# Designing a minibinder against ATP phosphoribosyltransferase

The surface that the binder covered on ATP phosphoribosyltransferase from Sorangium cellulosum was built from strands, a helix and neighbouring loops. The strands contributed to a largely nonpolar patch, the helix displayed two tyrosines, and arginines and lysines lay around the edges.

Target sequence: MTKPLTIAVPKGRILKDLIPLVRRAGLDSTPLEENDRRLVRPTADGAFRYVFLKPDDVPTYVEYGAADLGVSGRDTLLERRHDLYTPLDLGIGRCRLVVAGPEDTEVPDLPRVATKYPRIAGDHFASKGVVAEIIPVHGSVELAPLVGLSHLIVDIVETGSTLRENRLEVLETVTEVSTQLIANRASYKLRSDVIRPLVERLRAATAGAGR

The binder was a 68-residue miniprotein that met this surface with two helices joined by a loop.

Starting sequence: MRRGSRREAAFRILLRFFLDAVRDAAADGGSTEEVLEFYADLFEERFGPEYVAFIEREYRAVRRELER

Modelled complex:
Amino acid sequence: MTKPLTIAVPKGRILKDLIPLVRRAGLDSTPLEENDRRLVRPTADGAFRYVFLKPDDVPTYVEYGAADLGVSGRDTLLERRHDLYTPLDLGIGRCRLVVAGPEDTEVPDLPRVATKYPRIAGDHFASKGVVAEIIPVHGSVELAPLVGLSHLIVDIVETGSTLRENRLEVLETVTEVSTQLIANRASYKLRSDVIRPLVERLRAATAGAGR
Amino acid sequence: MRRGSRREAAFRILLRFFLDAVRDAAADGGSTEEVLEFYADLFEERFGPEYVAFIEREYRAVRRELER
Repeated sequence: MTKPLTIAVPKGRILKDLIPLVRRAGLDSTPLEENDRRLVRPTADGAFRYVFLKPDDVPTYVEYGAADLGVSGRDTLLERRHDLYTPLDLGIGRCRLVVAGPEDTEVPDLPRVATKYPRIAGDHFASKGVVAEIIPVHGSVELAPLVGLSHLIVDIVETGSTLRENRLEVLETVTEVSTQLIANRASYKLRSDVIRPLVERLRAATAGAGR
Repeated sequence: MRRGSRREAAFRILLRFFLDAVRDAAADGGSTEEVLEFYADLFEERFGPEYVAFIEREYRAVRRELER
């Protein structure tokens, strides 16, 4: 037997949607459901193991071979270039990346924009011919307009509740986001006999409950 | 891209990931020994058997730093 296939899984919002998809694909979802602190959690038959990472680290783990496969939001993949394959859109974790700002506030001609996504935001405003100062932040992006750091933010929105709680409104949608299956280039070629059937099981599960 | 430069970049990135993972596990009450095991195997596979001892030394250094 070769070594187990290593699958990088992000902590956070995607995980709850991933579990039922994995279960529908006939894969062991139990390690995804456990409430423990282990970095690496093998499946019962030892064929796979899940590695739990910060979302931003998943594509890098896959790119550099610490994992064979990974699960990453399209927002993360667009923000930084990675040398990897994206064989399947899993269609889960759907949300939007938006420009938002305080309610009833005029946006100046040269806005300051706070964001965790400086590349995406920069490209967005450049495509509109708008000169914007992009202010990279690592967390609490929604507070930036409230404390006067920025006029606008660029951030992920699922339900909009966090924006409403902070009296922010969506001004425009930058892009749609869903969750991608990603693969290490070498693994995809050299371990195709294990990876390809897995991708096809996930593809079938992604196509919905249809049989 | 030069093959040697790619290997050097991979080494630096994976080493940083290792050290961060040890610190995170220690902070979160997780098993730093499991982190060591995962990365020692990874470095051995990717860079050679001599790097098992290297990763173990880096592990001990980080553990001493965290236990002060």

Every structure and every effect on binding described here was predicted by computer, not measured. Each variant was made from the working design, the best one up to that point, and compared with it.

## F17L

In the binder's first helix, F17 rested against T60 and Y61 of the target helix. Replacing it with leucine raised predicted affinity greatly, and the variant became the working design.

L17 touched the same two residues. Elsewhere, binder L14 now met target Y64, and binder E34 gained a hydrogen bond to the backbone of target V40. The smaller side chain probably let both helices settle more favorably while still covering the nonpolar surface.

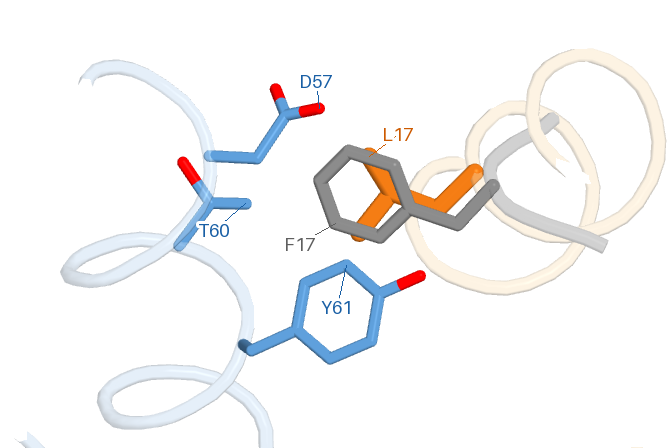
F17L beside target D57, T60 and Y61, with the old side chain in gray, the new one in orange and target residues in blue. Each close-up shows one of several predicted models, with close polar atoms joined by dashes; the discussion ignores those that don't recur across predictions.

## E34Y

E34, in the binder's second helix, lay against target R38 and L39 and hydrogen-bonded to the backbone of L39 and V40. With tyrosine in its place, predicted binding was weaker.

Y34 kept only the contact with R38, and binder F38 lost touch with target L39. New interactions from binder D28 to target K11 and binder G29 to target R37 did not compensate. The bulky ring apparently could not place a polar group where the target backbone needed one.

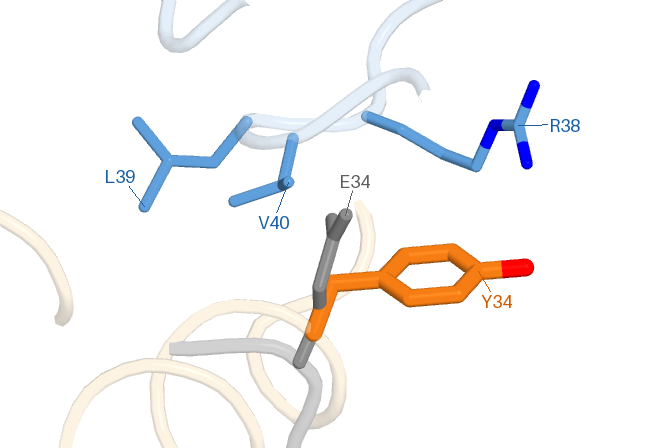
E34Y with target R38, L39 and V40.

## F38A

From the second helix, binder F38 reached across target T6, L39, V40, R49 and V51. Predicted affinity fell sharply when it was shortened to alanine.

No reliable bound arrangement emerged, so there were no new contacts to inspect. A methyl group presumably left bare most of the patch that the ring had covered.

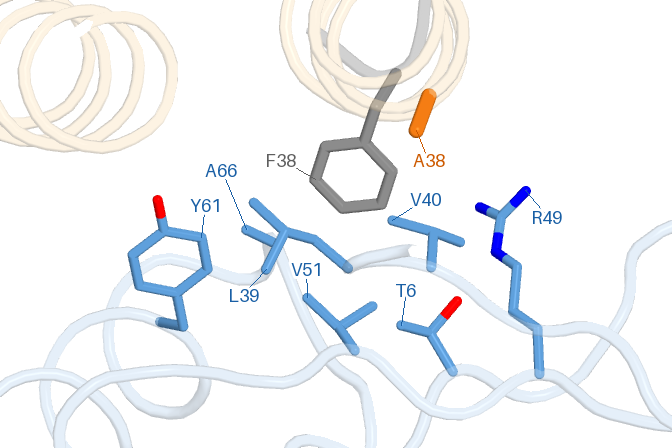
F38A with target T6, L39, V40, R49, V51, Y61 and A66.

## R6Y/E34W/F38Y

This variant put new aromatic side chains at three binder positions. R6, in the first helix, had only grazed target D83, while E34 had bonded to the backbone of target L39 and V40, and F38 had covered the strand patch. Predicted binding was far weaker.

The complex could not be modelled with confidence. Tryptophan may have disrupted the backbone bonds as tyrosine had, and the hydroxyl at position 38 may have fitted poorly, but the effects of the three mutations could not be separated.

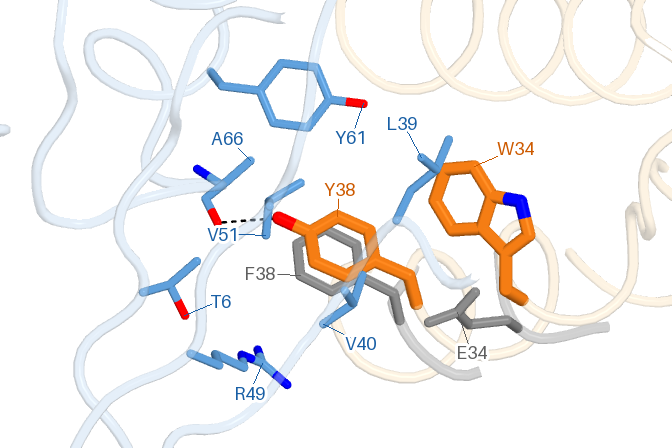
F38Y and E34W with target T6, L39, V40, R49, V51, Y61 and A66.

## L17I

Binder L17, seated on target T60 and Y61, was exchanged for its isomer isoleucine. The result was a large fall in predicted affinity, so leucine stayed.

I17 still touched both residues and also reached target D57. However, binder L14 lost target Y64, and binder E34 lost its hold on target L39, despite some gains elsewhere. Isoleucine branches closer to the backbone than leucine, which may have shifted the helices. Shape seemed to matter here as well as size.

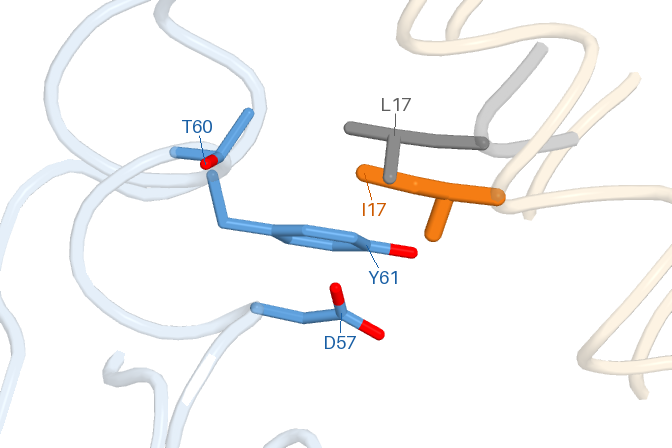
L17I with target D57, T60 and Y61.

## A25H/E34N/D41E

Neither A25, in the binder's first helix, nor D41, in its second, had a steady partner on the target, whereas E34 held the backbone of target L39 and V40. Predicted affinity rose with the three mutations, and all were carried forward.

H25 hydrogen-bonded to the backbone of target R37 and leaned on target L39. N34 preserved both backbone bonds with a shorter, neutral side chain. E41, one methylene longer than aspartate, formed a salt bridge with target R49, and binder F38 added a contact with target A66. Any of these could have helped, and no single mutation could be credited.

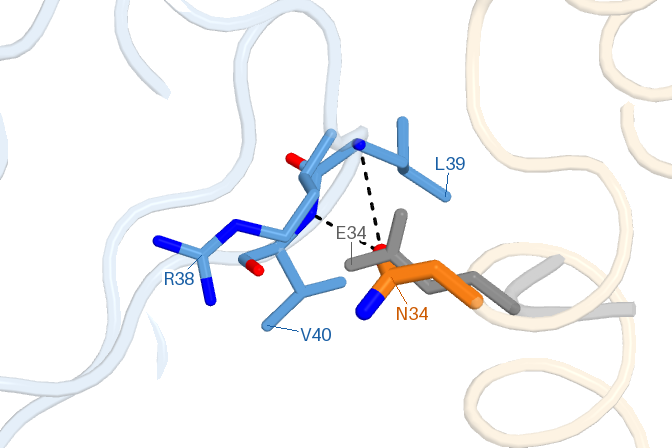
E34N with target R38, L39 and V40.

## Y39R

Y39, in the binder's second helix, both packed against target Y61 and hydrogen-bonded to it. Arginine at this position gave slightly lower predicted affinity and was not kept.

R39 found no lasting partner. Other contacts shifted in both directions: binder D24 reached target K54, for example, while binder R6 lost its salt bridge to target D83. The small penalty suggested that the ring was useful but secondary.

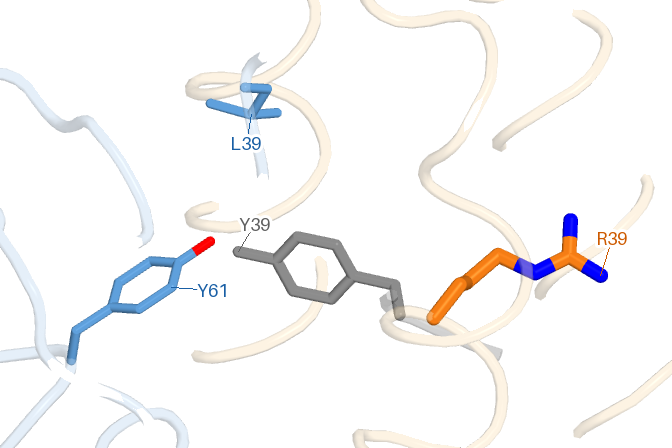
Y39R with target L39 and Y61.

## G30E/F38Y

G30, in the binder's loop, made only glancing contact with target R37, and binder F38 sat on target L39, V40, R49, V51 and A66. Changing them to glutamate and tyrosine weakened predicted binding.

E30 formed a salt bridge with R37, and Y38 kept most of the ring's packing while hydrogen-bonding to the backbone of A66. Yet binder H25 and D28 both lost their hydrogen bonds to R37. The new polar contacts may have displaced better ones, or burying a hydroxyl may have cost more than its bond returned.

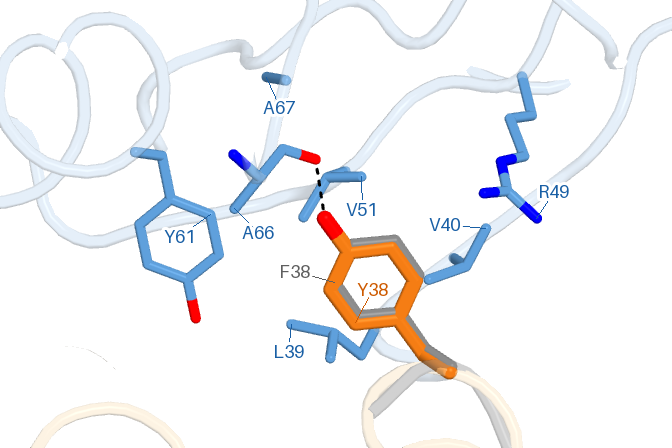
F38Y with target L39, V40, R49, V51, Y61, A66 and A67.

## D28E/E37D

This pair lengthened one acidic side chain and shortened another. Binder D28, at the end of the first helix, had made a backbone hydrogen bond to target R37, and binder E37, in the second, had no regular contact. Predicted affinity was essentially unchanged, and the working design remained as it was.

E28 paired with target K11, binder G29 took over the bond to target R37, and binder D37 stayed uninvolved. The binder's R6 salt bridge and its F38 contact with target A66 disappeared, so gains and losses plausibly cancelled.

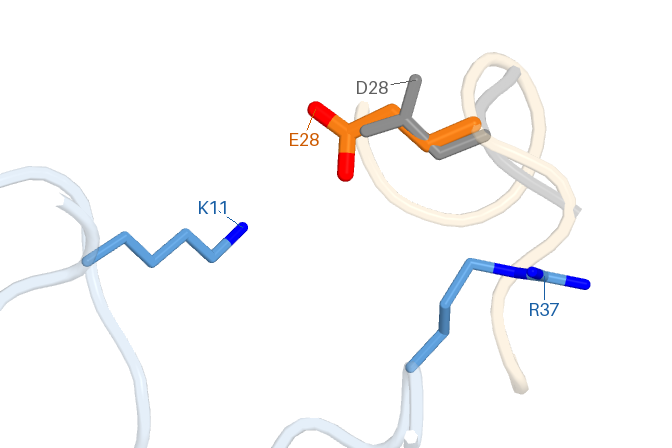
D28E with target K11 and R37.

## D28Q/E41D

Here binder D28, bonded through its backbone to target R37, lost its charge, and binder E41, paired with target R49, returned to aspartate. Predicted binding was probably weaker, though the difference was uncertain, and neither mutation was retained.

Q28 kept the backbone bond, but D41 no longer engaged R49, and binder F38 slipped off target A66. Aspartate was likely too short for the salt bridge, although removing a negative charge near the target's basic residues might also have mattered.

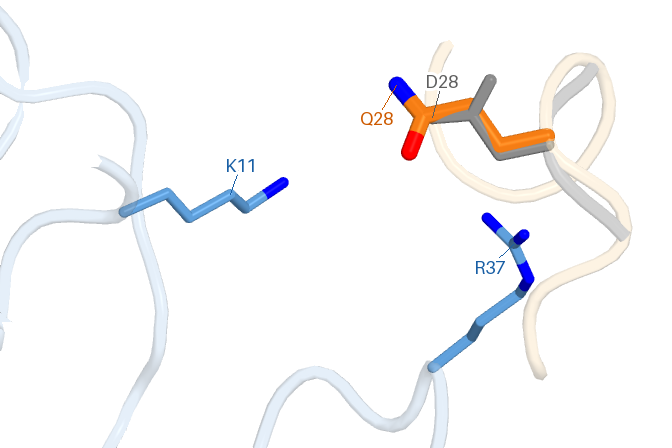
D28Q with target K11 and R37.

## G30A

The binder's loop glycine, which only brushed target R37, was changed to alanine. Predicted affinity rose slightly, and A30 joined the working design.

The new methyl group rested against R37, and binder H25 gained a hydrogen bond to the backbone of target L39. Alanine is less flexible than glycine, so it may have steadied the loop as well as adding a little packing.

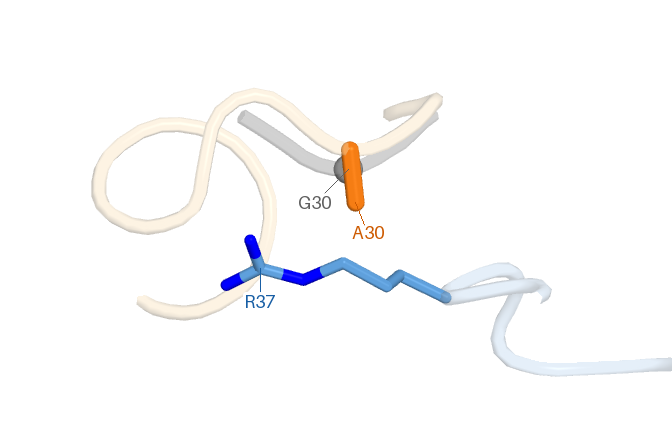
G30A with target R37.

## F38I

Binder F38, now touching target T6, L39, V40, R49, V51 and A66, was replaced by isoleucine. This variant had much lower predicted affinity.

As with alanine, the binder could not be placed reliably on the target. Hydrophobic character alone was apparently insufficient, and the patch seemed to need the reach and flat face of the phenyl ring.

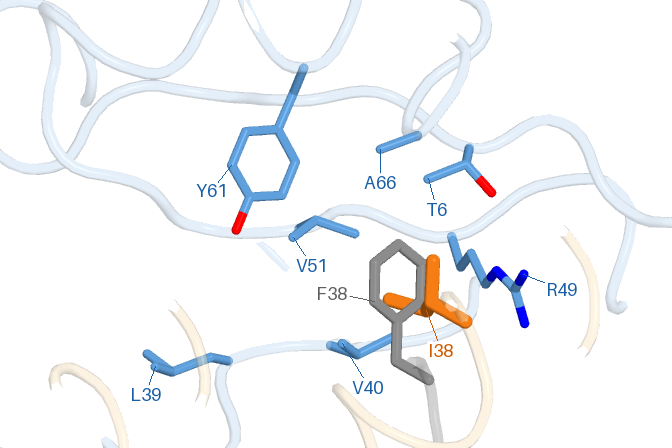
F38I with target T6, L39, V40, R49, V51, Y61 and A66.

## I13V/Y39F

Two binder side chains were trimmed together. I13, in the first helix, had lain against target Y64, and Y39 had met target Y61 through packing and a hydrogen bond. Predicted binding became slightly stronger, and both mutations were kept.

V13 still touched Y64. F39 gave up the hydrogen bond but contacted target L39 as well as Y61. The hydroxyl thus appeared dispensable, although the gain could have come from either mutation.

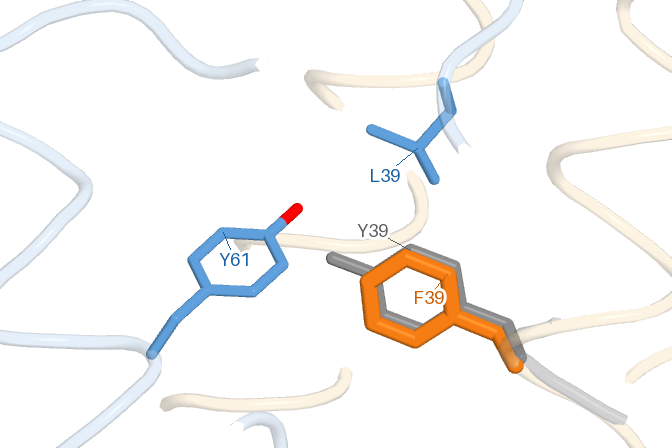
Y39F with target L39 and Y61.

## A10M/V13I/R46D

All three of these binder positions bordered target Y64. A10 and V13 touched it from the first helix, and R46 hydrogen-bonded to its backbone from the second. Predicted affinity fell, leaving the working design unchanged.

M10 and I13 both contacted Y64, but D46 had no steady partner. Farther away, binder F38 and F39 lost target L39, and binder A30 lost target R37, although binder S31 gained a bond to that arginine's backbone. The missing R46 bond, crowding around Y64, or both could have been responsible.

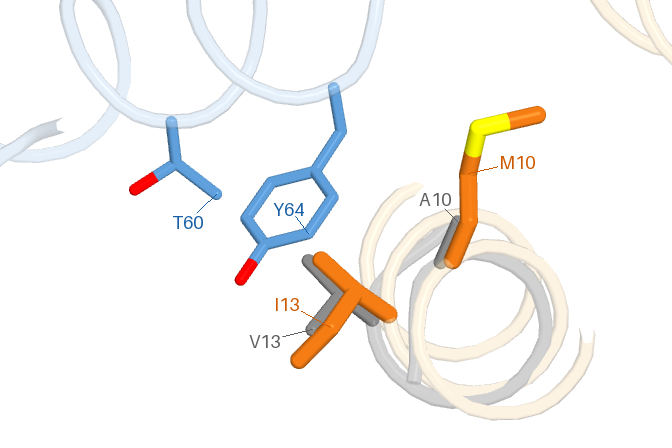
V13I and A10M with target T60 and Y64.

## The final design

The best design carried I13V/F17L/A25H/G30A/E34N/Y39F/D41E. Its predicted affinity was far higher than that of the starting binder, and its interface was modelled with confidence.

Final sequence: MRRGSRREAAFRVLLRLFLDAVRDHAADGASTENVLEFFAELFEERFGPEYVAFIEREYRAVRRELER

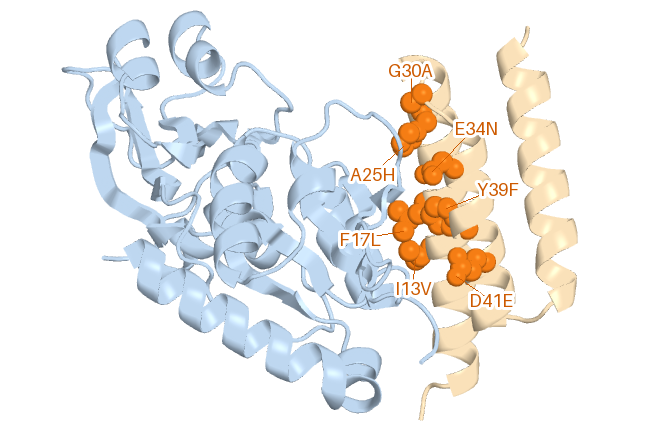
The whole final complex, with the target in pale blue, the binder in pale orange and side chains that differ from the start as orange spheres.

## What the target wanted from a binder

The predictions favored a nonpolar core with closely matched shapes. Binder position 38 did best with phenylalanine spanning the strand patch, and position 17 with leucine against target T60 and Y61. Binder F39 extended this core over target L39 and Y61, while binder A10, V13 and L14 gathered around target Y64.

Around the core, the predictions favored polar side chains of suitable reach. Asparagine or glutamate at binder position 34 could bond to the backbone of target L39 and V40. The best design also paired binder E41 with target R49, and binder H25 and R46 with the backbones of target R37 and Y64, although these positions were only changed alongside others. Alanine at loop position 30 gave a small advantage.

The clearest choices to avoid were alanine or isoleucine at binder position 38, phenylalanine or isoleucine at 17, and tyrosine at 34. Arginine at 39 was mildly unfavorable, and both combinations containing tyrosine at 38 lowered predicted affinity. An added salt bridge or hydrogen bond did not guarantee stronger predicted binding when existing contacts were lost along the way.